The target is a DUF3489 domain-containing protein from Alphaproteobacteria.

Target sequence: MSRLHLSEPETKSKMVTKQQTLIDMLKRQQGATLDEIVEATGWQKHTARGAMSGALKKRLGHLISSEKEERGRVYRIEEA

Starting minibinder sequence: SELEEEFPSDAATEKMVKSMPPEVAEMMKAAMDADDDEEAEAAIAKVAKKKKMKNALEAYKKAKKIAEKQPVPESIKWMLDMMEKVLQ

A model of the two together, with the target as the first chain:
Amino acid sequence: MSRLHLSEPETKSKMVTKQQTLIDMLKRQQGATLDEIVEATGWQKHTARGAMSGALKKRLGHLISSEKEERGRVYRIEEA
Amino acid sequence: SELEEEFPSDAATEKMVKSMPPEVAEMMKAAMDADDDEEAEAAIAKVAKKKKMKNALEAYKKAKKIAEKQPVPESIKWMLDMMEKVLQ
């Protein structure tokens, strides 16, 4: 590799970056609560819920689960 | 238009909620406060029962027609999905 060529940040809006942040958080073993997602993305709660149900679940095909834990309801991406 | 892939501002969401029939607007506001889909469905059902189920369903059908005529923010799409699950 003769040169580092960063193509990831080429044209995408903040929304794409925030969507990837959401995906990364939900793929963690500990998952993420809605409050944690809001803090990391700057979204409102209903916007984050819309992104999970619309963009992630419906368009990208991710299965999202949730469980009640001590810190609140925790969301995670499940692989099929 | 290319706006469907951008994350619409909360102003666009609020504007569309205000344009909805009163029963739908109340159901949407109840869903906005919920922490998950299960809570959103329960909150919508409580409002729908308070307004009478047949009135809520009629208002929901009008809201769907309004939404079909314009670009719809993701949060509005999600709230309409929750109402469909409760009212269908």
């Amino acid at each position: 590799m003769s040169r580092l060529h960063l193509s990831e940040p080429e044209t995408k809006s903040k929304m794409v970056t925030k969507q990837q942040t959401l995906i990364d958080m939900l793929k963690r073993q500990q998952g993420a609560t809605l409050d944690e997602i809001v803090e990391a993305t700057g979204w409102q709660k209903h916007t984050a819920r819309g992104a999970m149900s619309g963009a992630l679940k419906k368009r990208l095909g991710h299965l999202i689960s949730s469980e009640k834990e001590e810190r609140g309801r925790v969301y995670r991406i499940e692989e099929a | 238009s290319e706006l469907e892939e951008e994350f619409p501002s909360d102003a666009a969401t609020e504007k569309m909620v205000k344009s909805m029939p009163p029963e739908v607007a109340e159901m949407m506001k109840a869903a906005m406060d919920a922490d998950d889909d299960e809570e959103a469905e329960a909150a919508i059902a409580k409002v729908a029962k308070k307004k009478k189920m047949k009135n809520a369903l009629e208002a929901y059908k009008k809201a769907k027609k309004i939404a079909e005529k314009q670009p719809v923010p993701e949060s509005i799409k999600w709230m309409l999905d929750m109402m469909e699950k409760v009212l269908q």

Every structure and binding outcome here comes from computational prediction, and none has been measured.

## D35W and D36I

These swaps replace neighbouring acids in a binder loop with hydrophobic residues. The starting design cannot be placed reliably on the target, so the aspartates have no known partners. Is the new design predicted to outperform it?

No, the two are on par. The new design has no dependable placement either, and the start remains the incumbent, our best design so far.

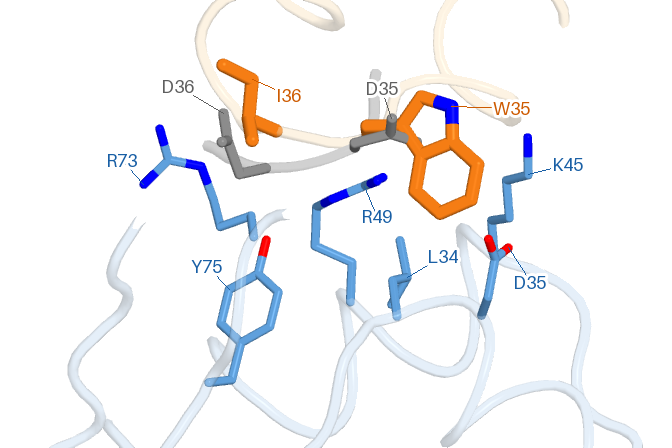
D35W and D36I, with old side chains in gray, new ones in orange, and target L34, D35, K45, R49, R73 and Y75 in blue. Only one of the repeated predictions is pictured each time, with dashes for its possible hydrogen bonds; the text counts only contacts that most of the models share.

## D36K

Does reversing the charge in that loop with D36K cost us any predicted binding?

Yes, binding is expected to weaken, and we keep D36. With neither design settling into a clear position, contacts cannot tell us why.

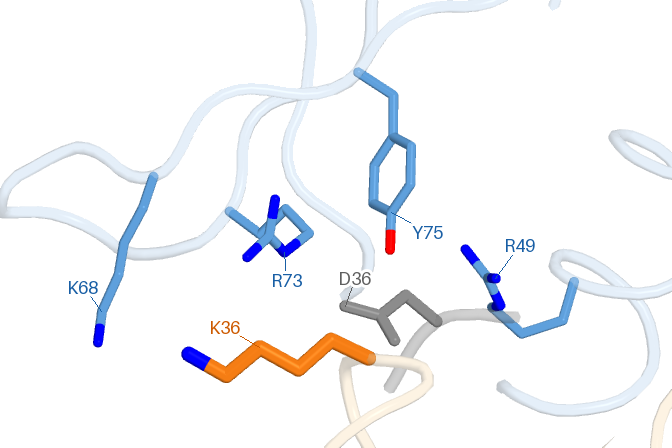
D36K beside target R49, K68, R73 and Y75.

## D10N and A31S

D10N removes a charge from the binder's helix 2, and A31S adds a hydroxyl to helix 3. Neither old residue has contacts we can trust. Would the pair hurt modelled binding?

No, it likely has no real effect, and the incumbent stays. N10 grazes target Q44, H46 and T47, while S31 finds no lasting partner, probably too little contact to matter.

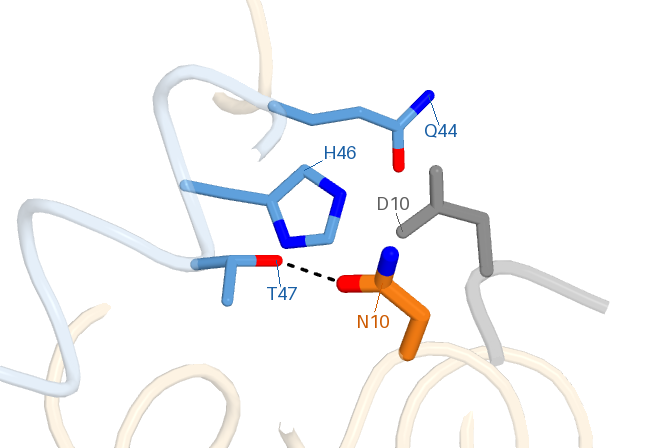
D10N with target Q44, H46 and T47.

## E5K

E5, in the binder's helix 1, also has no established partner. Can we say that making it positive with E5K beats the incumbent?

We cannot: predicted performance is about equal, so E5 stays. How the binder meets the target remains unresolved.

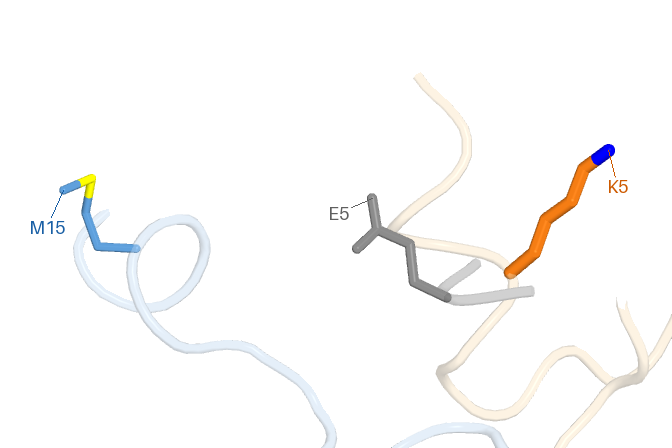
E5K near target M15.

## F7R and A31I

F7R trades a ring for a positive charge in helix 1, and A31I adds bulk to helix 3, again with no reliable earlier contacts to guide us. Is there a cost in computed binding?

No, the prediction holds about level. The design still lacks a convincing placement, and neither swap is kept.

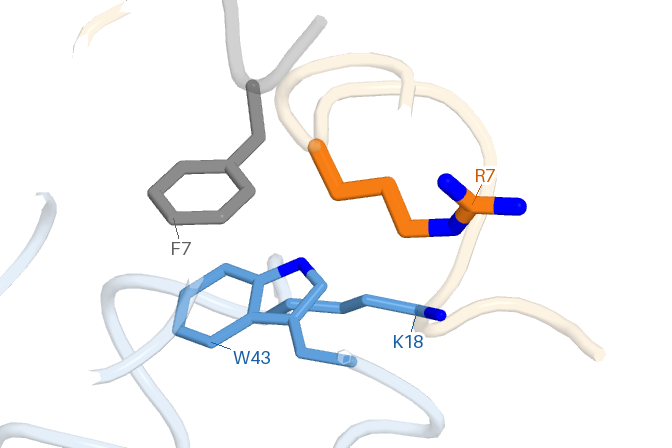
F7R with target K18 and W43, the old binder overlaid on the new pose.

## P8F

P8 is a proline in helix 1 of our still unplaced binder. Would P8F hurt how it is predicted to stick?

No, it should help a great deal, and this design becomes the incumbent. F8 rests against target W43, T47, A51 and A55. A tryptophan, a threonine and small alanines offer a largely nonpolar surface, where the phenyl ring plausibly serves as an anchor. Removing proline may also steady the helix.

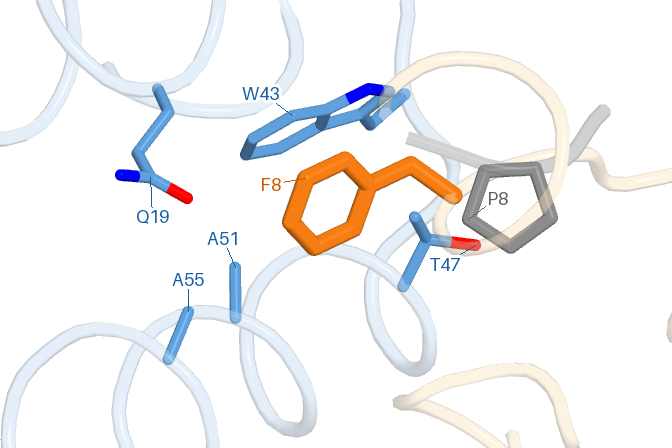
P8F with target Q19, W43, T47, A51 and A55, the old binder overlaid on the new pose.

## F8W

F8W enlarges the ring that lies against target W43, T47, A51 and A55. Is it fair to expect this design to outperform the incumbent?

No, it is predicted to do far worse, so we keep F8. W8 makes no consistent contact, the binder shifts, and its E4 leaves target T17. The patch seems to accommodate a phenyl ring but not the larger indole.

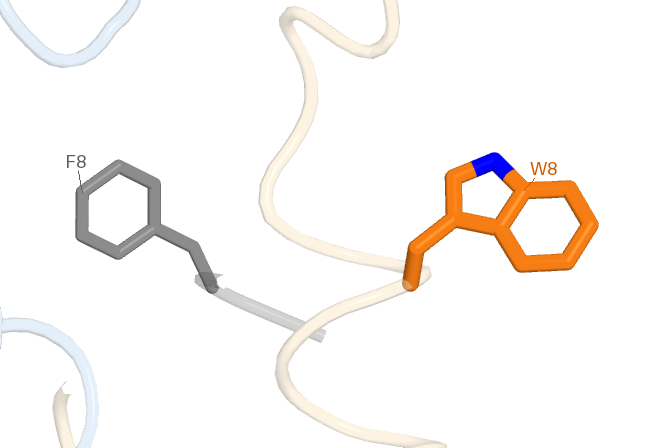
F8W, with the old binder overlaid on the new pose.

## E4D and M32R

E4D shortens the helix 1 acid that touches target T17. M32R puts a charge in helix 3, where methionine leans on target H46. Do they cost us predicted binding?

Yes, the design falls behind and is set aside. R32 still reaches H46, but D4 loses T17, and binder D36 no longer lies against target R73. New hydrogen bonds, from binder E2 to target T17 and from the binder's L3 backbone to target Q19, do not make up the difference. The shorter acid may lack reach, though either swap could be responsible.

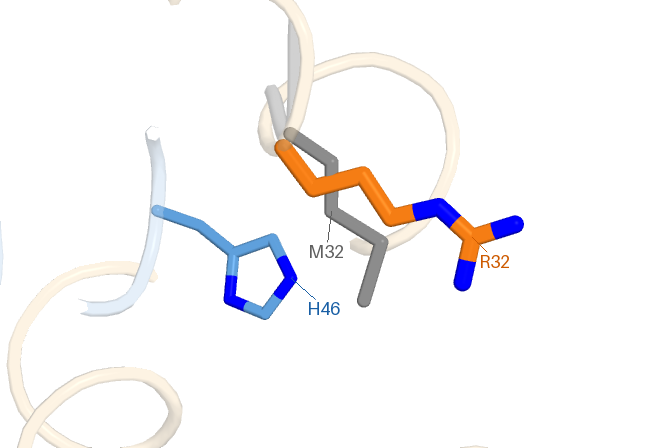
M32R beside target H46.

## M32I

Now only the methionine against target H46 changes, and the position stays hydrophobic. Would M32I hurt binding in the model?

Yes, it is predicted to hurt badly, and M32 stays. The binder can no longer be placed with confidence. Methionine and arginine are both long and flexible, and both reach H46, so the shorter, beta-branched isoleucine may be a poor fit in shape.

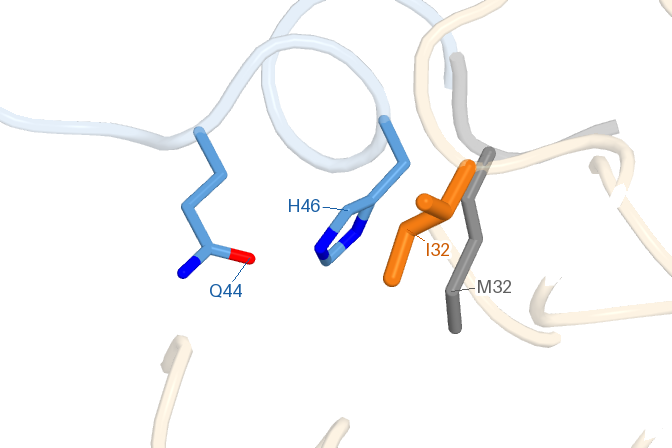
M32I with target Q44 and H46.

## D37F

D37, in the binder's helix 4, forms a salt bridge with target R49. Is it true that D37F, offering a ring instead, improves predicted binding?

No, it underperforms by a wide margin and loses any dependable pose. Rings can stack on arginine, but here the charge pair appears to be what counts. We keep D37.

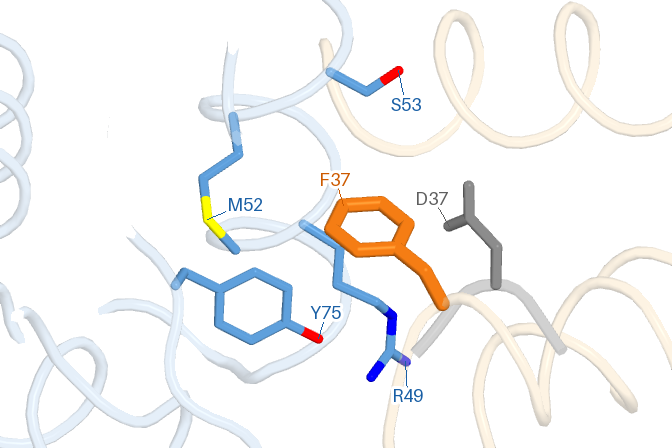
D37F with target R49, M52, S53 and Y75.

## E74S and S75Q

In the binder's helix 6, E74 lies over target G50 and G54, while S75 touches target H46. E74S shortens one side chain and S75Q lengthens the next. Do we pay for that in modelled binding?

Yes, heavily, and both swaps are dropped. No trustworthy placement remains. Glycines let a neighbouring helix come close, so these size changes may leave a gap at one position and crowd the other, but we cannot separate their effects.

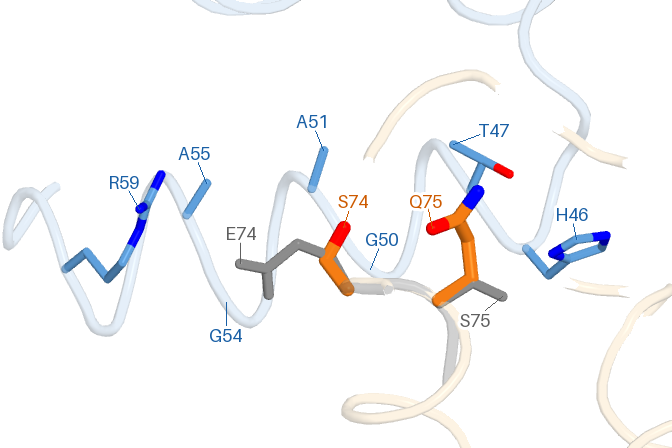
E74S and S75Q overlaid on the earlier design's pose, with target H46, T47, G50, A51, G54, A55 and R59.

## E74Q

E74Q keeps the size of the side chain over target G50 and G54 but removes its charge. Would that hurt predicted binding?

Yes, and by a lot, so E74 stays. Q74 touches target G50 and A55, while binder E4 loses target T17 and binder D81 loses its salt bridge to target K58. The acid probably helps position helix 6 near the target's positive K58 and R59, which would also fit the result with serine here.

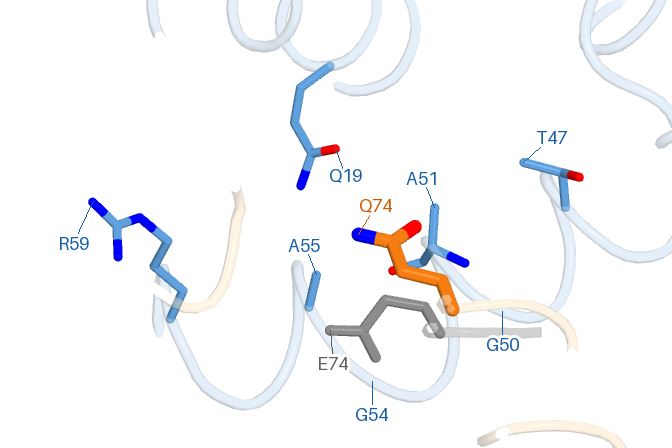
E74Q with target Q19, T47, G50, A51, G54, A55 and R59.

## F7M and D81E

F7M replaces a helix 1 ring that has no regular contact with the target. D81E lengthens the helix 6 acid paired with target K58. Can we say this design outperforms the incumbent?

We can: it is predicted to bind better, and both swaps carry forward. M7 only brushes target R59, and E81 keeps the bridge to K58. The longer acid may pair more comfortably, or methionine may suit helix 1 better, but neither swap is tested alone.

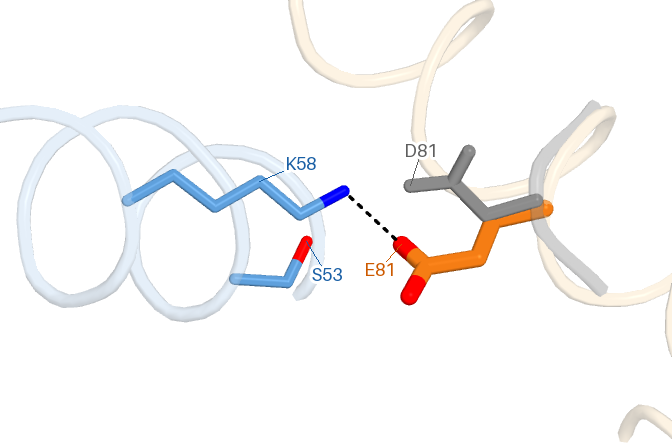
D81E with target S53 and K58.

## E4R and A34E

E4R reverses the charge resting on target T17. A34E puts an acid in the binder's loop, where alanine lightly touches target L34 and K45. Does this cost any computed binding?

Yes, a great deal, and the incumbent stands. Neither new side chain holds a contact. Binder L3 now meets target A55 and R59, and the backbone of binder D35 hydrogen-bonds to target R49, suggesting a rearranged interface. Losing T17 may contribute, though A34E could matter as much.

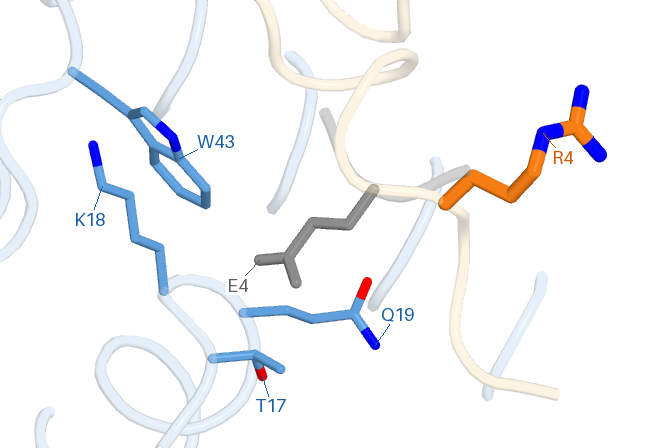
E4R with target T17, K18, Q19 and W43.

## S75A

In the incumbent, S75 of helix 6 sits against target H46 and hydrogen-bonds to it. Would removing its hydroxyl with S75A hurt the predicted grip?

Yes, severely, so we keep S75. A75 has no stable contact, the binder moves, and its W78 comes off target G50. That small hydrogen bond probably keeps helix 6 aligned with the target.

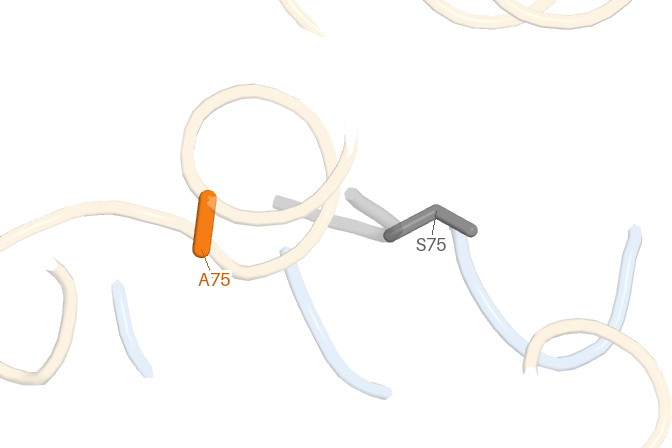
S75A, with the old binder overlaid on the new pose.

## E4D and W78F

E4D again shortens the acid at target T17, while W78F shrinks the helix 6 ring covering target H46, R49 and G50. Is this design expected to beat the incumbent?

No, its predicted binding is far poorer, and neither swap is kept. D4 loses T17, and F78 touches target R49, G50 and S53 but misses H46. The backbones of binder A31 and A34 gain hydrogen bonds to R49, while binder D35 loses its backbone bond to target Y75. Tryptophan's breadth may be needed to reach H46, but E4D clouds the comparison.

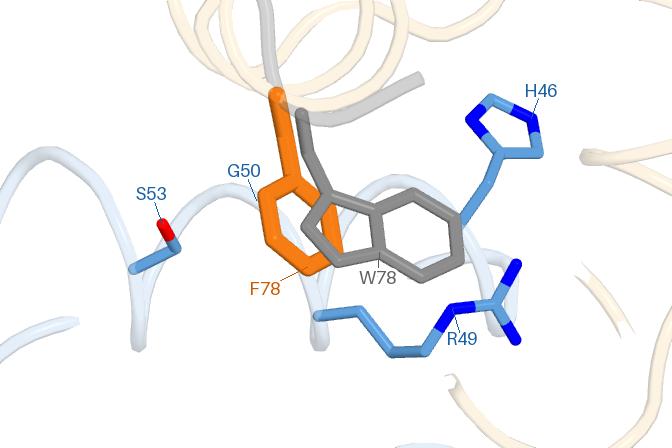
W78F with target H46, R49, G50 and S53.

## T13S and D36F

T13S trims a helix 2 residue that skims target H46. D36F replaces the loop acid that lies against target R73 and forms a salt bridge with it. Do these swaps cost us predicted binding?

Yes, the design does worse, and the incumbent stays. S13 still skims H46, and F36 touches R73 without the salt bridge. Binder W78 and E81 gain contacts with target S53. The lost charge pair is a likely cause, consistent with the poorer D36K design, although T13S may contribute.

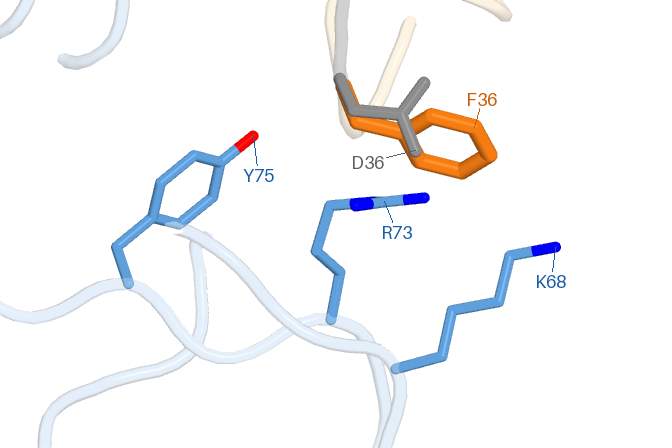
D36F with target K68, R73 and Y75.

## The overall design

The best design carries F7M, P8F and D81E. It is predicted to bind far better than the start, with a confidently modelled interface.

Final sequence: SELEEEMFSDAATEKMVKSMPPEVAEMMKAAMDADDDEEAEAAIAKVAKKKKMKNALEAYKKAKKIAEKQPVPESIKWMLEMMEKVLQ

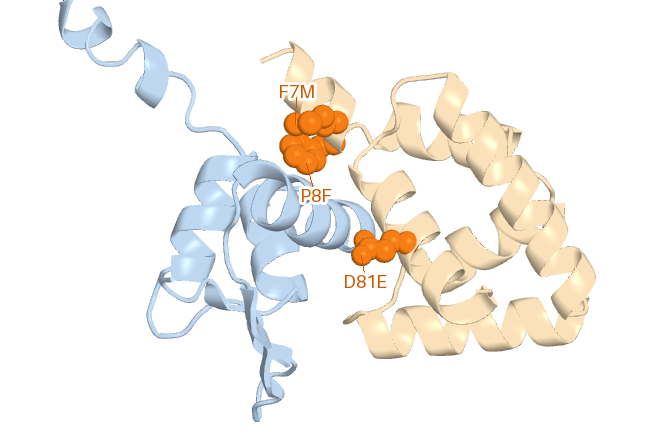
The final complex, with the target in pale blue, the binder in pale orange and side chains that differ from the start as orange spheres.

So what does this target want? The predictions favor phenylalanine at binder position 8, against target W43, T47 and A51. Around target H46 they favor a flexible methionine at 32, a hydrogen-bonding serine at 75 and probably a broad tryptophan at 78.

They also favor acids facing the target's positive residues: binder D37 with target R49, E74 with R59, D36 with R73, and E81 with K58. Single swaps in a well-placed binder support D37 and E74 most clearly. Binder E4 touches target T17, binder D10 hydrogen-bonds to target T47 and binder D35 pairs with target K45, though their separate contributions are untested.

The predictions argue against tryptophan at 8, isoleucine at 32, removing the hydroxyl at 75, neutralizing 74, and trading the acids at 36 or 37 for aromatic rings.